Notebook: nanobody mutants against a monooxygenase

The target is a monooxygenase, and the sequence shown may be one domain of it.

Target sequence: MPQDGPNVDVEIDPAHFRDVLGNYPTGVCVITASHASNGAVGIVVGSFGSVSLDPPLVAFYIGKGSGSWPQVRECGQFCVNVLGEDQLDLCGRIASRREDKFHDVAHRLTENGMPVLDDVVAYIECAIDAEIDAGDHFIVLGRVINLTTERDVGPLLFFRGGYGRFKELDE

Starting nanobody sequence: EVQLVESGGGLVQTGGSLRLSCTASGSIFSLMWLGWYRQVPGTQYELVAGISVRGGTNYEDSVKGRFTISRDNAKNTLYLQMNSLKPEDTGMYYCAGGYDPDVERSWGQGTQVTVSS

This is the structural model for those sequences.
């Protein structure tokens, strides 16, 4: 057991943790897959990011309590849908626990059989590369097989417990 | 997890008012983004109004000036004041909220609002 490192036995209040981490802004994405038994499934994440150019890797984090992640895992592949500033309604629908949440969601299937949501900013098609145990979450690595920009609109952002728009600096 | 319970729906005449309430269980209500959604059965859910942790609000264009969203963190309660109601405001109204995009939001069971001609 290492004894020379920083003290890692400090208890952190979960509410304080969430409050402080909220100062780091994120985009908002929907992870989609086409499940053999359940059709299209989707998961909202704010934790999406680029990892590597060679090989081309991306990542997101997902809670172990997610009901939808096991369905995506079974597909072995997923699409990342980057939401635009005008898609807060779509974000809320997909974030719902309702079983009919995807029924009315406009989408198409790619040649790889992955759902792409209508009117997103961009989408990234991935094969699952790794699922890494990280406390109460998994870190999911995706190997990128195709990606495309779809619309020239600003992203939906999440910052300090609120949804917002990107505004460029400068006048 | 947070439990959300809506109340205050009912039948009202055109031009009337209703106040919806949504009560939450849990000590971290004040750290949640909160919103009201509505749906006519067989249609998509529509975000009617949202309120951030810091009190910033957003409204669907068709309700601006008629609806007011507010929160009382001491009572763990979200409100929607609906004035000048129209028949097109008829639907099932749900409250929903969450701490961040990575966690599935909590949704209530809904409360019916019916606006008669």
């Amino acid at each position: 057991m290492p004894q020379d490192g920083p003290n890692v036995d400090v208890e952190i209040d979960p509410a304080h943790f969430r409050d402080v981490l909220g100062n780091y802004p994120t985009g908002v994405c929907v992870i989609t897959a086409s499940h053999a038994s359940n059709g299209a499934v989707g998961i909202v994440v704010g934790s999406f990011g680029s990892v590597s150019l060679d090989p081309p890797l991306v990542a997101f984090y997902i809670g172990k309590g997610s009901g939808s992640w096991p369905q995506v895992r079974e597909c072995g592949q997923f699409c990342v849908n980057v939401l635009g500033e005008d898609q807060l309604d779509l974000c809320g629908r997909i974030a719902s626990r309702r079983e009919d949440k995807f029924h009315d969601v406009a989408h198409r299937l790619t040649e790889n059989g992955m759902p792409v949501l209508d009117d997103v900013v961009a989408y990234i098609e991935c094969a699952i590369d790794a699922e890494i145990d990280a406390g109460d979450h998994f870190i999911v690595l995706g190997r990128v097989i195709n990606l495309t920009t779809e619309r020239d609109v600003g992203p939906l952002l999440f910052f300090r417990g609120g949804y917002g728009r990107f505004k460029e600096l400068d006048e | 997890e947070v439990q959300l319970v809506e109340s205050g729906g009912g039948l009202v005449q055109t031009g009337g008012s209703l106040r919806l309430s949504c009560t939450a269980s849990g000590s971290i209500f004040s750290l949640m983004w909160l919103g009201w959604y509505r749906q006519v059965p067989g249609t998509q859910y529509e975000l009617v109004a949202g309120i951030s942790v810091r009190g910033g609000t957003n409204y669907e264009d068709s309700v601006k000036g008629r609806f007011t969203i507010s929160r009382d963190n001491a009572k763990n309660t979200l409100y929607l004041q609906m004035n000048s109601l129209k028949p097109e405001d008829t639907g099932m109204y749900y409250c929903a909220g969450g701490y961040d995009p990575d966690v599935e939001r909590s949704w209530g069971q809904g409360t019916q609002v019916t606006v008669s001609s």

Every structure and every binding effect described here is computed, not measured. Residues are numbered sequentially along each chain shown, not by an antibody scheme.

The first mutant is Arg54Glu + Asp102Val + Arg105Asn, made on the starting design. In the binder's CDR2, Arg54 lies against the target's Arg160, a like charge. In CDR3, Asp102 packs on Val45 and Gly46 and its side chain hydrogen-bonds to the backbone of Gly46 and Ser47, while Arg105 packs on Ala95 and hydrogen-bonds with Tyr163. For this variant, the predicted affinity shows a large loss, and the starting design stays the current lead. The model settles on no reliable placement, so there are no new contacts to compare. One possible reason is that valine cannot replace the hydrogen bonds of Asp102, but three changes came together and none can be blamed alone.

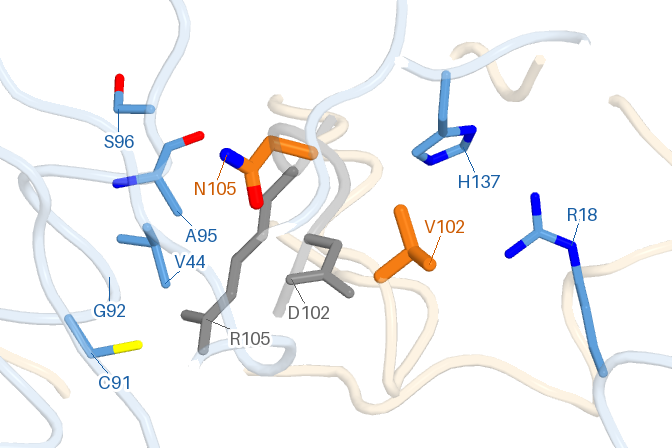
Asp102Val and Arg105Asn laid onto the earlier design's pose, with old side chains gray, new ones orange and target residues, including Val44, Ala95 and His137, blue. Dashes in these pictures mark polar contacts in a single prediction; the discussion ignores those that don't recur across predictions.

The next mutant is Val53Lys + Asp100His. Val53, in CDR2, packs on the target's Gly161 and shares a backbone-to-backbone hydrogen bond with it. Asp100, in CDR3, packs on Phe158. Under this variant, interaction with the target is predicted to be favoured, and it becomes the current lead. Lys53 keeps the backbone bond, adds packing on Arg160 and forms a salt bridge with Asp19. His100 still packs on Phe158, though Asp102 loses its packing on Val45. The new pairing of opposite charges at Asp19 probably helps, but the histidine's share is not isolated.

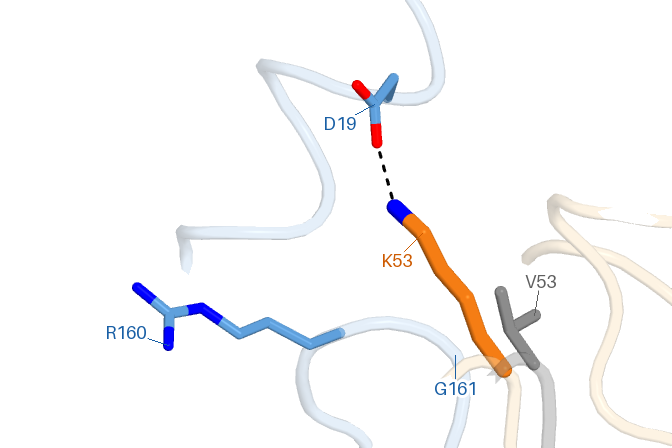
Close-up of Val53Lys with the target's Asp19, Arg160 and Gly161.

Now His100Ile + Pro101Ile, two neighbours in CDR3. His100 packs on Phe158, and Pro101 on Gly46 and Phe158. If we introduce this pair, what we expect to see is looser binding, so the current lead stands. Ile100 reaches Gly46 and Phe158, but Ile101 only grazes His137. Tyr99 loses a hydrogen bond with Arg18, and Asp102 loses both its packing on Gly46 and its hydrogen bond to that residue's backbone. Tyr45 and Tyr94 of the binder gain packing on Arg93 and Arg98. The likely reason is that these gains do not make up for the lost polar contacts.

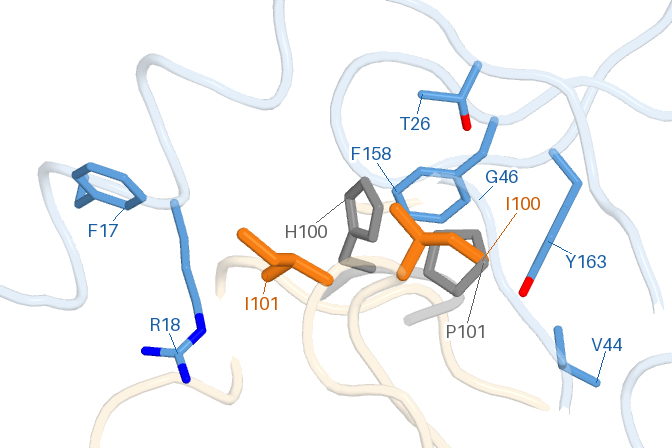
Close-up of His100Ile and Pro101Ile with target residues including Phe17, Arg18, Gly46 and Phe158.

The mutant Arg54Val + Tyr99Glu pairs a CDR2 change with a CDR3 change. Arg54 still sits by the like-charged Arg160, and Tyr99 packs on the target's Arg18 and hydrogen-bonds with it. Relative to the current lead, the predicted affinity of this binder is lowered, and by a lot. The lead is unchanged. No dependable pose emerges, so the contacts do not explain the result. Simple charge does not either: a glutamate near Arg18 looks reasonable on paper.

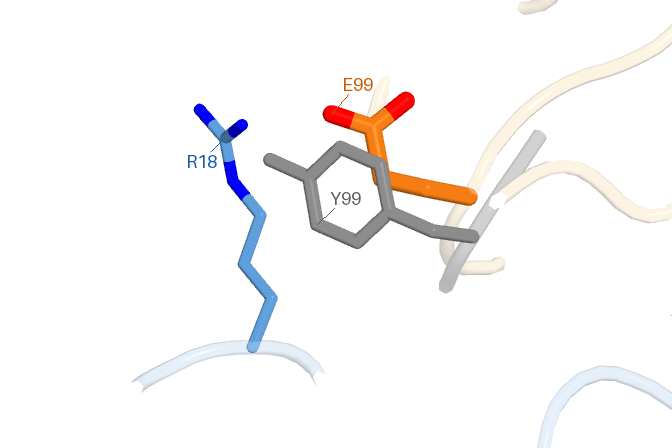
Close-up of Tyr99Glu with the target's Arg18.

Next comes Ser52Glu + Arg54Tyr + Pro101Gly. Ser52, in CDR2, makes only slight contact with the target's Gly161 and Gly162. Arg54 is beside Arg160, and Pro101 packs on Gly46 and Phe158. Introduce these three and what you get is a steep predicted decline in binding, with the current lead kept. Again the modelled placement is unreliable. Glycine has no side chain to replace proline's packing, which may contribute, but the three changes cannot be separated.

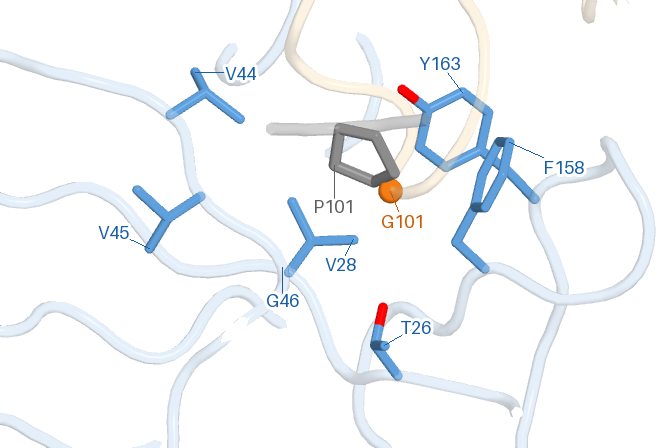
Pro101Gly laid onto the earlier design's pose, with target residues including Val28, Val45, Gly46 and Phe158.

The mutant Pro101Gln + Asp102Pro changes adjacent CDR3 residues. Pro101 has the packing just described. Asp102 packs on Gly46 and Ser47, and its side chain hydrogen-bonds to the backbone of both and also to Ser47 itself. For this variant, the predicted affinity shows a large loss, and the lead does not move. The model finds no trustworthy pose. Proline's side chain cannot form the hydrogen bonds that Asp102 made, a plausible reason, although Pro101Gln may share the blame.

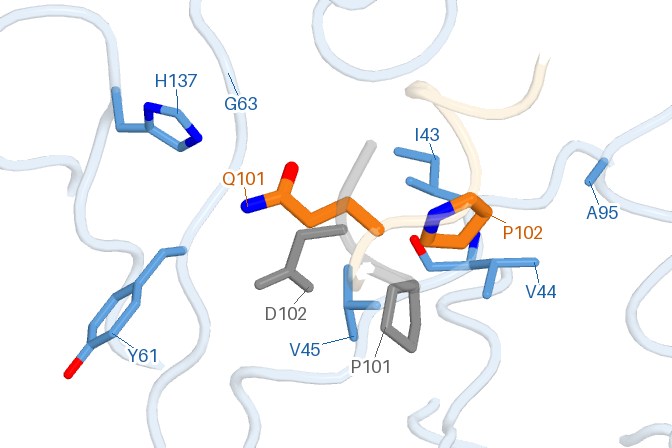
Asp102Pro and Pro101Gln laid onto the earlier design's pose, with target residues including Val44, Val45, Ala95 and His137.

Leu31Arg + His100Gly touches CDR1 and CDR3. Leu31 packs on the target's Ala15 and Asp19, and His100 on Phe158. Under this variant, interaction with the target is predicted to be disfavoured, so the current lead carries on. Arg31 packs on Ala15 alone, and Gly100 merely brushes Phe158 and Tyr163. Pro101 gains packing on Val28 and Val45, and Asp102 on Val45, but Tyr99 loses its hydrogen bond with Arg18. The missing side chain at position 100 may be part of the cost; the pair does not tell us how much.

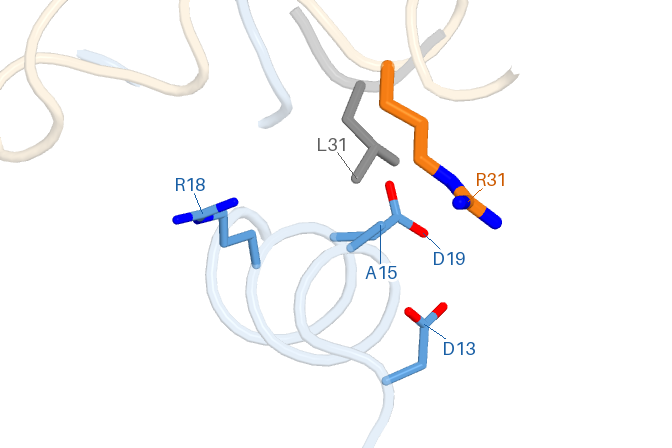
Close-up of Leu31Arg with the target's Asp13, Ala15, Arg18 and Asp19.

Here the mutant is Ser52Tyr + Pro101Leu. Ser52 lightly touches Gly161 and Gly162, and Pro101 packs on Gly46 and Phe158. If we introduce both, what we expect to see is much looser binding. The current lead remains. The pose is not resolved with any confidence. A bulky tyrosine may fit poorly where a small serine sat close to two target glycines, but the leucine came with it.

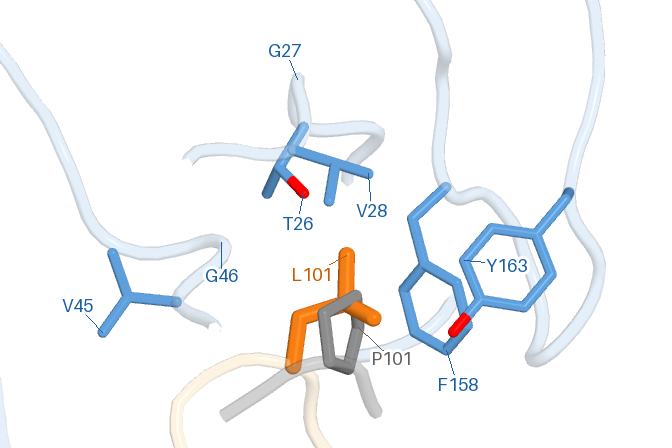
Close-up of Pro101Leu with target residues including Val28, Val45, Gly46, Phe158 and Tyr163.

Consider Trp33Phe + Asp102Gln + Arg105Glu. Trp33, in CDR1, packs on the target's Phe158 and Tyr163. Asp102 holds its hydrogen bonds at Gly46 and Ser47, and Arg105 packs on Ala95 and bonds with Tyr163. Relative to the current lead, the predicted affinity is greatly lowered, and the lead is retained. The model offers no convincing pose. Glutamine is longer than aspartate and uncharged, so it may not reproduce the contacts of Asp102, but the other two changes are equally open to suspicion.

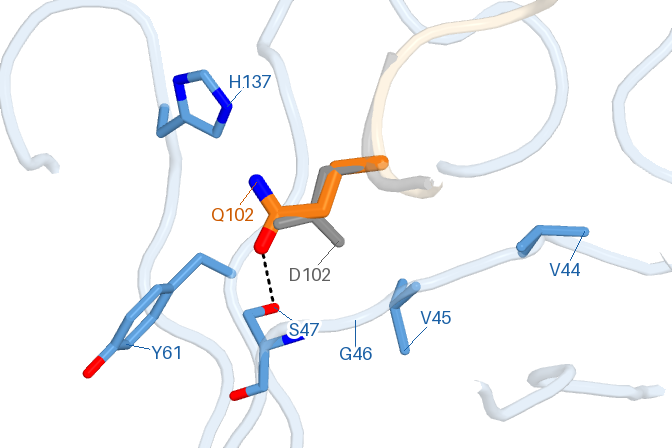
Close-up of Asp102Gln with target residues including Val44, Val45, Gly46 and Ser47.

The mutant Gly98Val + Pro101Leu + Val103Leu works entirely within CDR3. Gly98 and Val103 have no steady contact with the target, while Pro101 packs on Gly46 and Phe158. Introduce the three and what you get is a predicted improvement in binding, and a new current lead. Val98 packs on Phe158, Leu101 on Phe17, and Leu103 on Val28, Val44, Val45, Gly46 and Phe158. Elsewhere, Ile28 reaches Ala15, and His100 packs on Gly22 and uses its backbone to hydrogen-bond with Arg18. Tyr99 loses its bond with Arg18, and Asp102 its contacts with Gly46. The added nonpolar packing probably outweighs those losses, though the three changes share the credit.

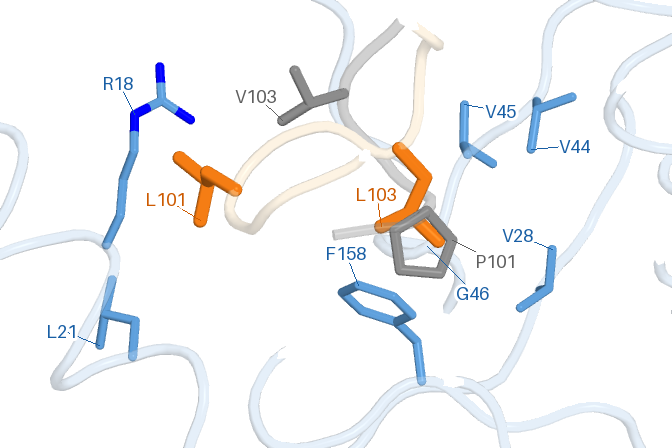
Close-up of Pro101Leu and Val103Leu, the old binder laid onto the new pose, with target residues including Val28, Val44, Val45 and Phe158.

Next, Val98Ile + His100Ser + Arg105Tyr. Val98 packs on Phe158. His100 packs on Gly22 and Phe158 and has its backbone bond with Arg18. Arg105 packs on Cys91, Gly92 and Ala95 and hydrogen-bonds with Tyr163. For this variant, the predicted affinity is at parity, and the current lead is kept. Ile98 adds Tyr163, Ser100 only skims Arg18, and Tyr105 keeps all three packing contacts without the hydrogen bond. Trp107 gains a backbone hydrogen bond with Arg97 as Gln109 loses its own with that residue. Small gains and losses may simply cancel.

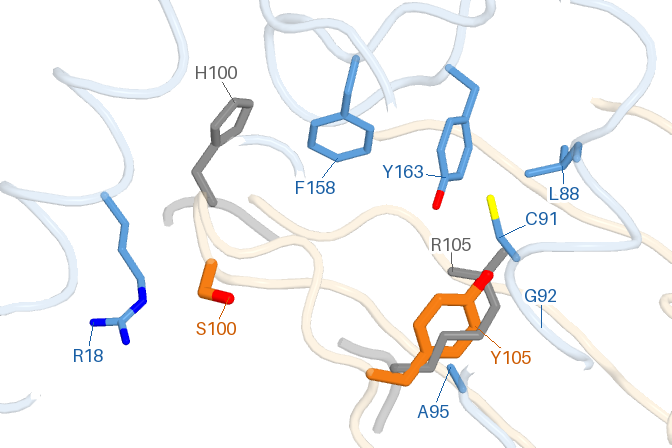
Close-up of Arg105Tyr and His100Ser with target residues including Arg18, Cys91, Gly92, Ala95 and Tyr163.

The mutant Trp33Phe + His100Val follows. Trp33 packs on Phe158 and Tyr163; His100 has the contacts given above. Under this variant, interaction with the target is predicted to be disfavoured, and the lead holds. Phe33 keeps Tyr163 but not Phe158. Val100 keeps the backbone bond with Arg18 and packs on Arg18, Leu21 and Gly22, but also leaves Phe158. Arg105 loses Gly92, and Gln109 its bond with Arg97. Phenylalanine's smaller ring system probably covers less of the target, though the two changes are not separated.

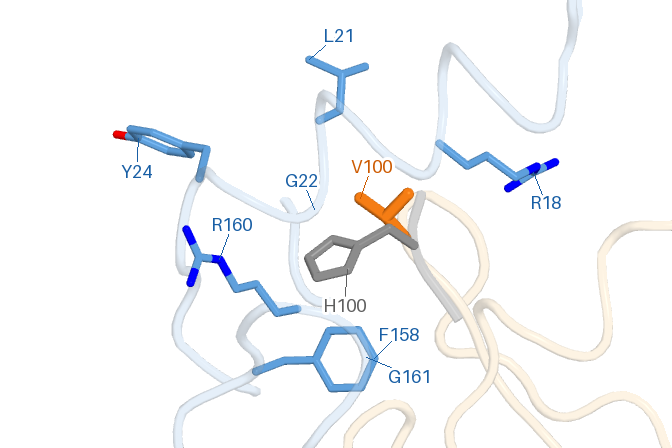
Close-up of His100Val with target residues including Arg18, Leu21, Gly22 and Phe158.

Tyr99Glu + Arg105Tyr brings back two changes in a new pairing. Tyr99 packs on Arg18, and Arg105 packs on Cys91, Gly92 and Ala95 and bonds with Tyr163. If we introduce them, what we expect to see is tighter binding, and this mutant becomes the current lead. Glu99 packs on Arg18 and forms a salt bridge with it. Tyr105 keeps its packing but gives up the hydrogen bond. Leu101 gains Arg18, while Ile28 loses Ala15, His100 its backbone bond with Arg18, and Gln109 its bond with Arg97. The opposite charge facing Arg18 is the likeliest help, though not isolated; the same glutamate fared badly beside Arg54Val on an earlier lead.

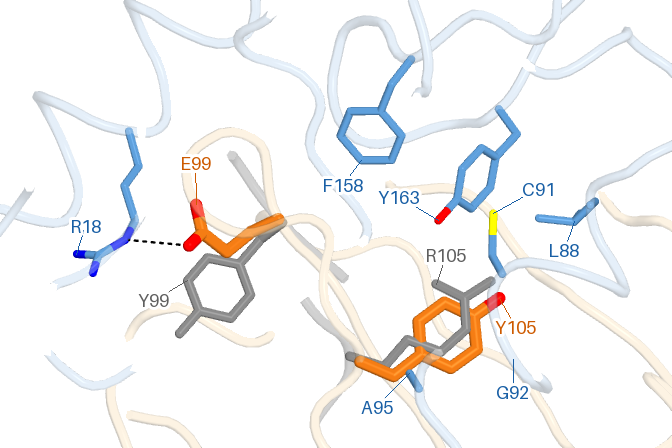
Close-up of Arg105Tyr and Tyr99Glu with target residues including Arg18, Cys91, Gly92 and Ala95.

Consider Ser52Gly + Tyr105Asn. Ser52 grazes Gly161 and Gly162, and Tyr105 packs on Cys91, Gly92 and Ala95. Relative to the current lead, the predicted affinity is neither raised nor lowered, and the lead stays. Gly52 grazes the same glycines, while Asn105 makes only faint contact with Ala95 and Arg97. Leu103 loses Val45, and Trp107 loses Gly92 and a hydrogen bond to the backbone of Ala95. Glu104, however, packs on Val44 and hydrogen-bonds to its backbone, which may offset the losses.

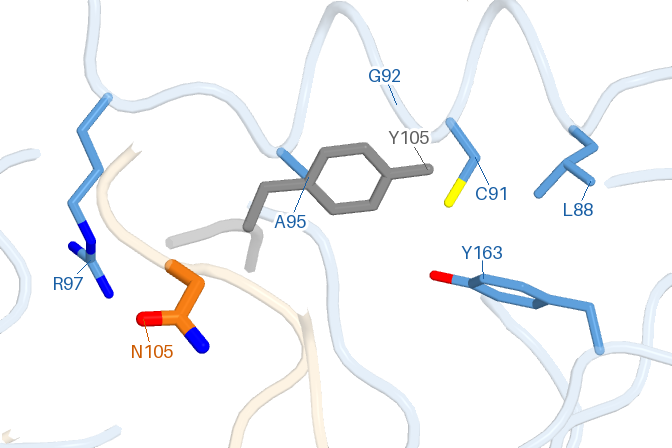
Close-up of Tyr105Asn with target residues including Cys91, Gly92, Ala95 and Arg97.

The mutant Leu31Ala + Leu103Val trims two leucines. Leu31 packs on Ala15, Arg18 and Asp19, and Leu103 on Val28, Val45, Gly46 and Phe158. Introduce both and what you get is a large predicted decline in binding, so the current lead is untouched. Ala31 just grazes Ala15, Arg18 and Gly161. Val103 packs only on Val44 and Val45, and Glu104 loses Ile43. Both new side chains are smaller and probably fill less space, but their shares are unknown.

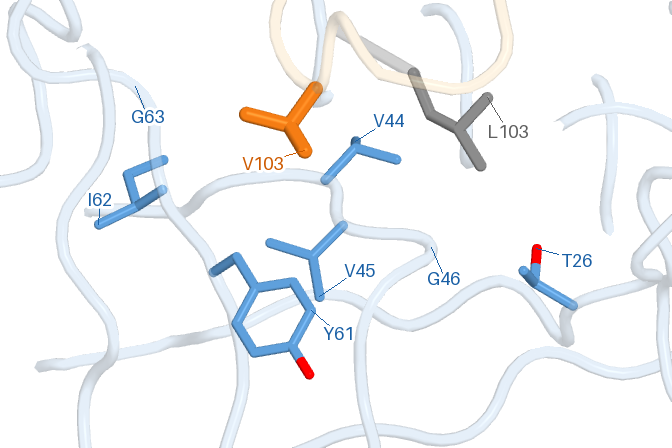
Close-up of Leu103Val with target residues including Val44, Val45 and Gly46.

Next, Ser27Thr + Tyr105Phe. Ser27, in CDR1, has no steady contact, and Tyr105 packs as before. For this variant, the predicted affinity is again at parity, and the lead is kept. Thr27 lightly touches Ala15, and Phe105 packs on the same Cys91, Gly92 and Ala95. Val98 loses Tyr163 and Glu104 loses Ile43. The tyrosine's hydroxyl seems to matter little here, since the ring alone keeps the packing.

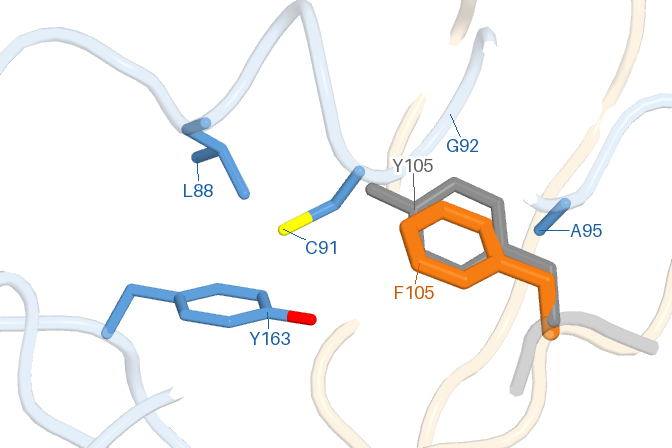
Close-up of Tyr105Phe with the target's Leu88, Cys91, Gly92, Ala95 and Tyr163.

The mutant Val98Ile + Glu104Ser changes two more CDR3 positions. Val98 packs on Phe158 and Tyr163, and Glu104 on Ile43. Under this variant, interaction with the target is predicted to be disfavoured, and the current lead is kept. Ile98 holds both contacts, while Ser104 has no steady one. The shorter serine may be the cost, but losing Ile43 did no harm in the previous mutant, so the contacts explain this only in part.

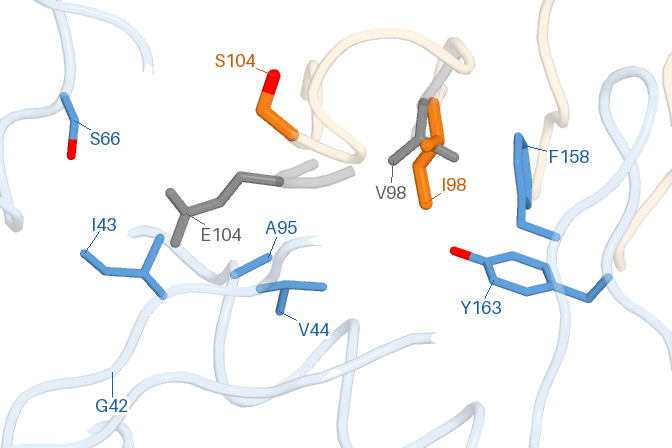
Close-up of Val98Ile and Glu104Ser with target residues including Ile43, Val44, Phe158 and Tyr163.

The best design overall is therefore the Tyr99Glu + Arg105Tyr mutant, which also carries Val53Lys, Asp100His, Gly98Val, Pro101Leu and Val103Leu. Its predicted binding is far better than that of the starting design.

Best design sequence: EVQLVESGGGLVQTGGSLRLSCTASGSIFSLMWLGWYRQVPGTQYELVAGISKRGGTNYEDSVKGRFTISRDNAKNTLYLQMNSLKPEDTGMYYCAGVEHLDLEYSWGQGTQVTVSS

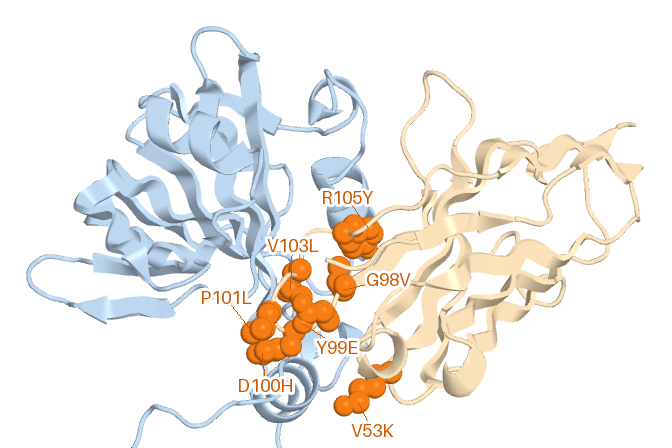
The whole final complex, target pale blue and binder pale orange, with the side chains that differ from the start as orange spheres.

What this target wants from a binder, as far as the predictions favor anything, is a nonpolar CDR3 flanked by well-placed charges. Leucine at 103 suits the patch of Val28, Val45, Gly46 and Phe158, and valine at 98 suits Phe158 and Tyr163, with isoleucine making similar contacts. Leucine at 101 works alongside these two, but not in the one earlier pairing tried. Lysine at 53 can meet Asp19 and glutamate at 99 can meet Arg18, though the latter depends on its surroundings. In CDR1, keeping Leu31 and Trp33 is the safer choice, since every mutant that altered either fared worse. Position 105 is tolerant: a flat aromatic ring packs well on Cys91, Gly92 and Ala95, yet asparagine also held level in the improved design. At position 52, small residues look safer than large or charged ones. Replacing Asp102 is best avoided, as all three mutants that did so fell far behind, always with other changes present.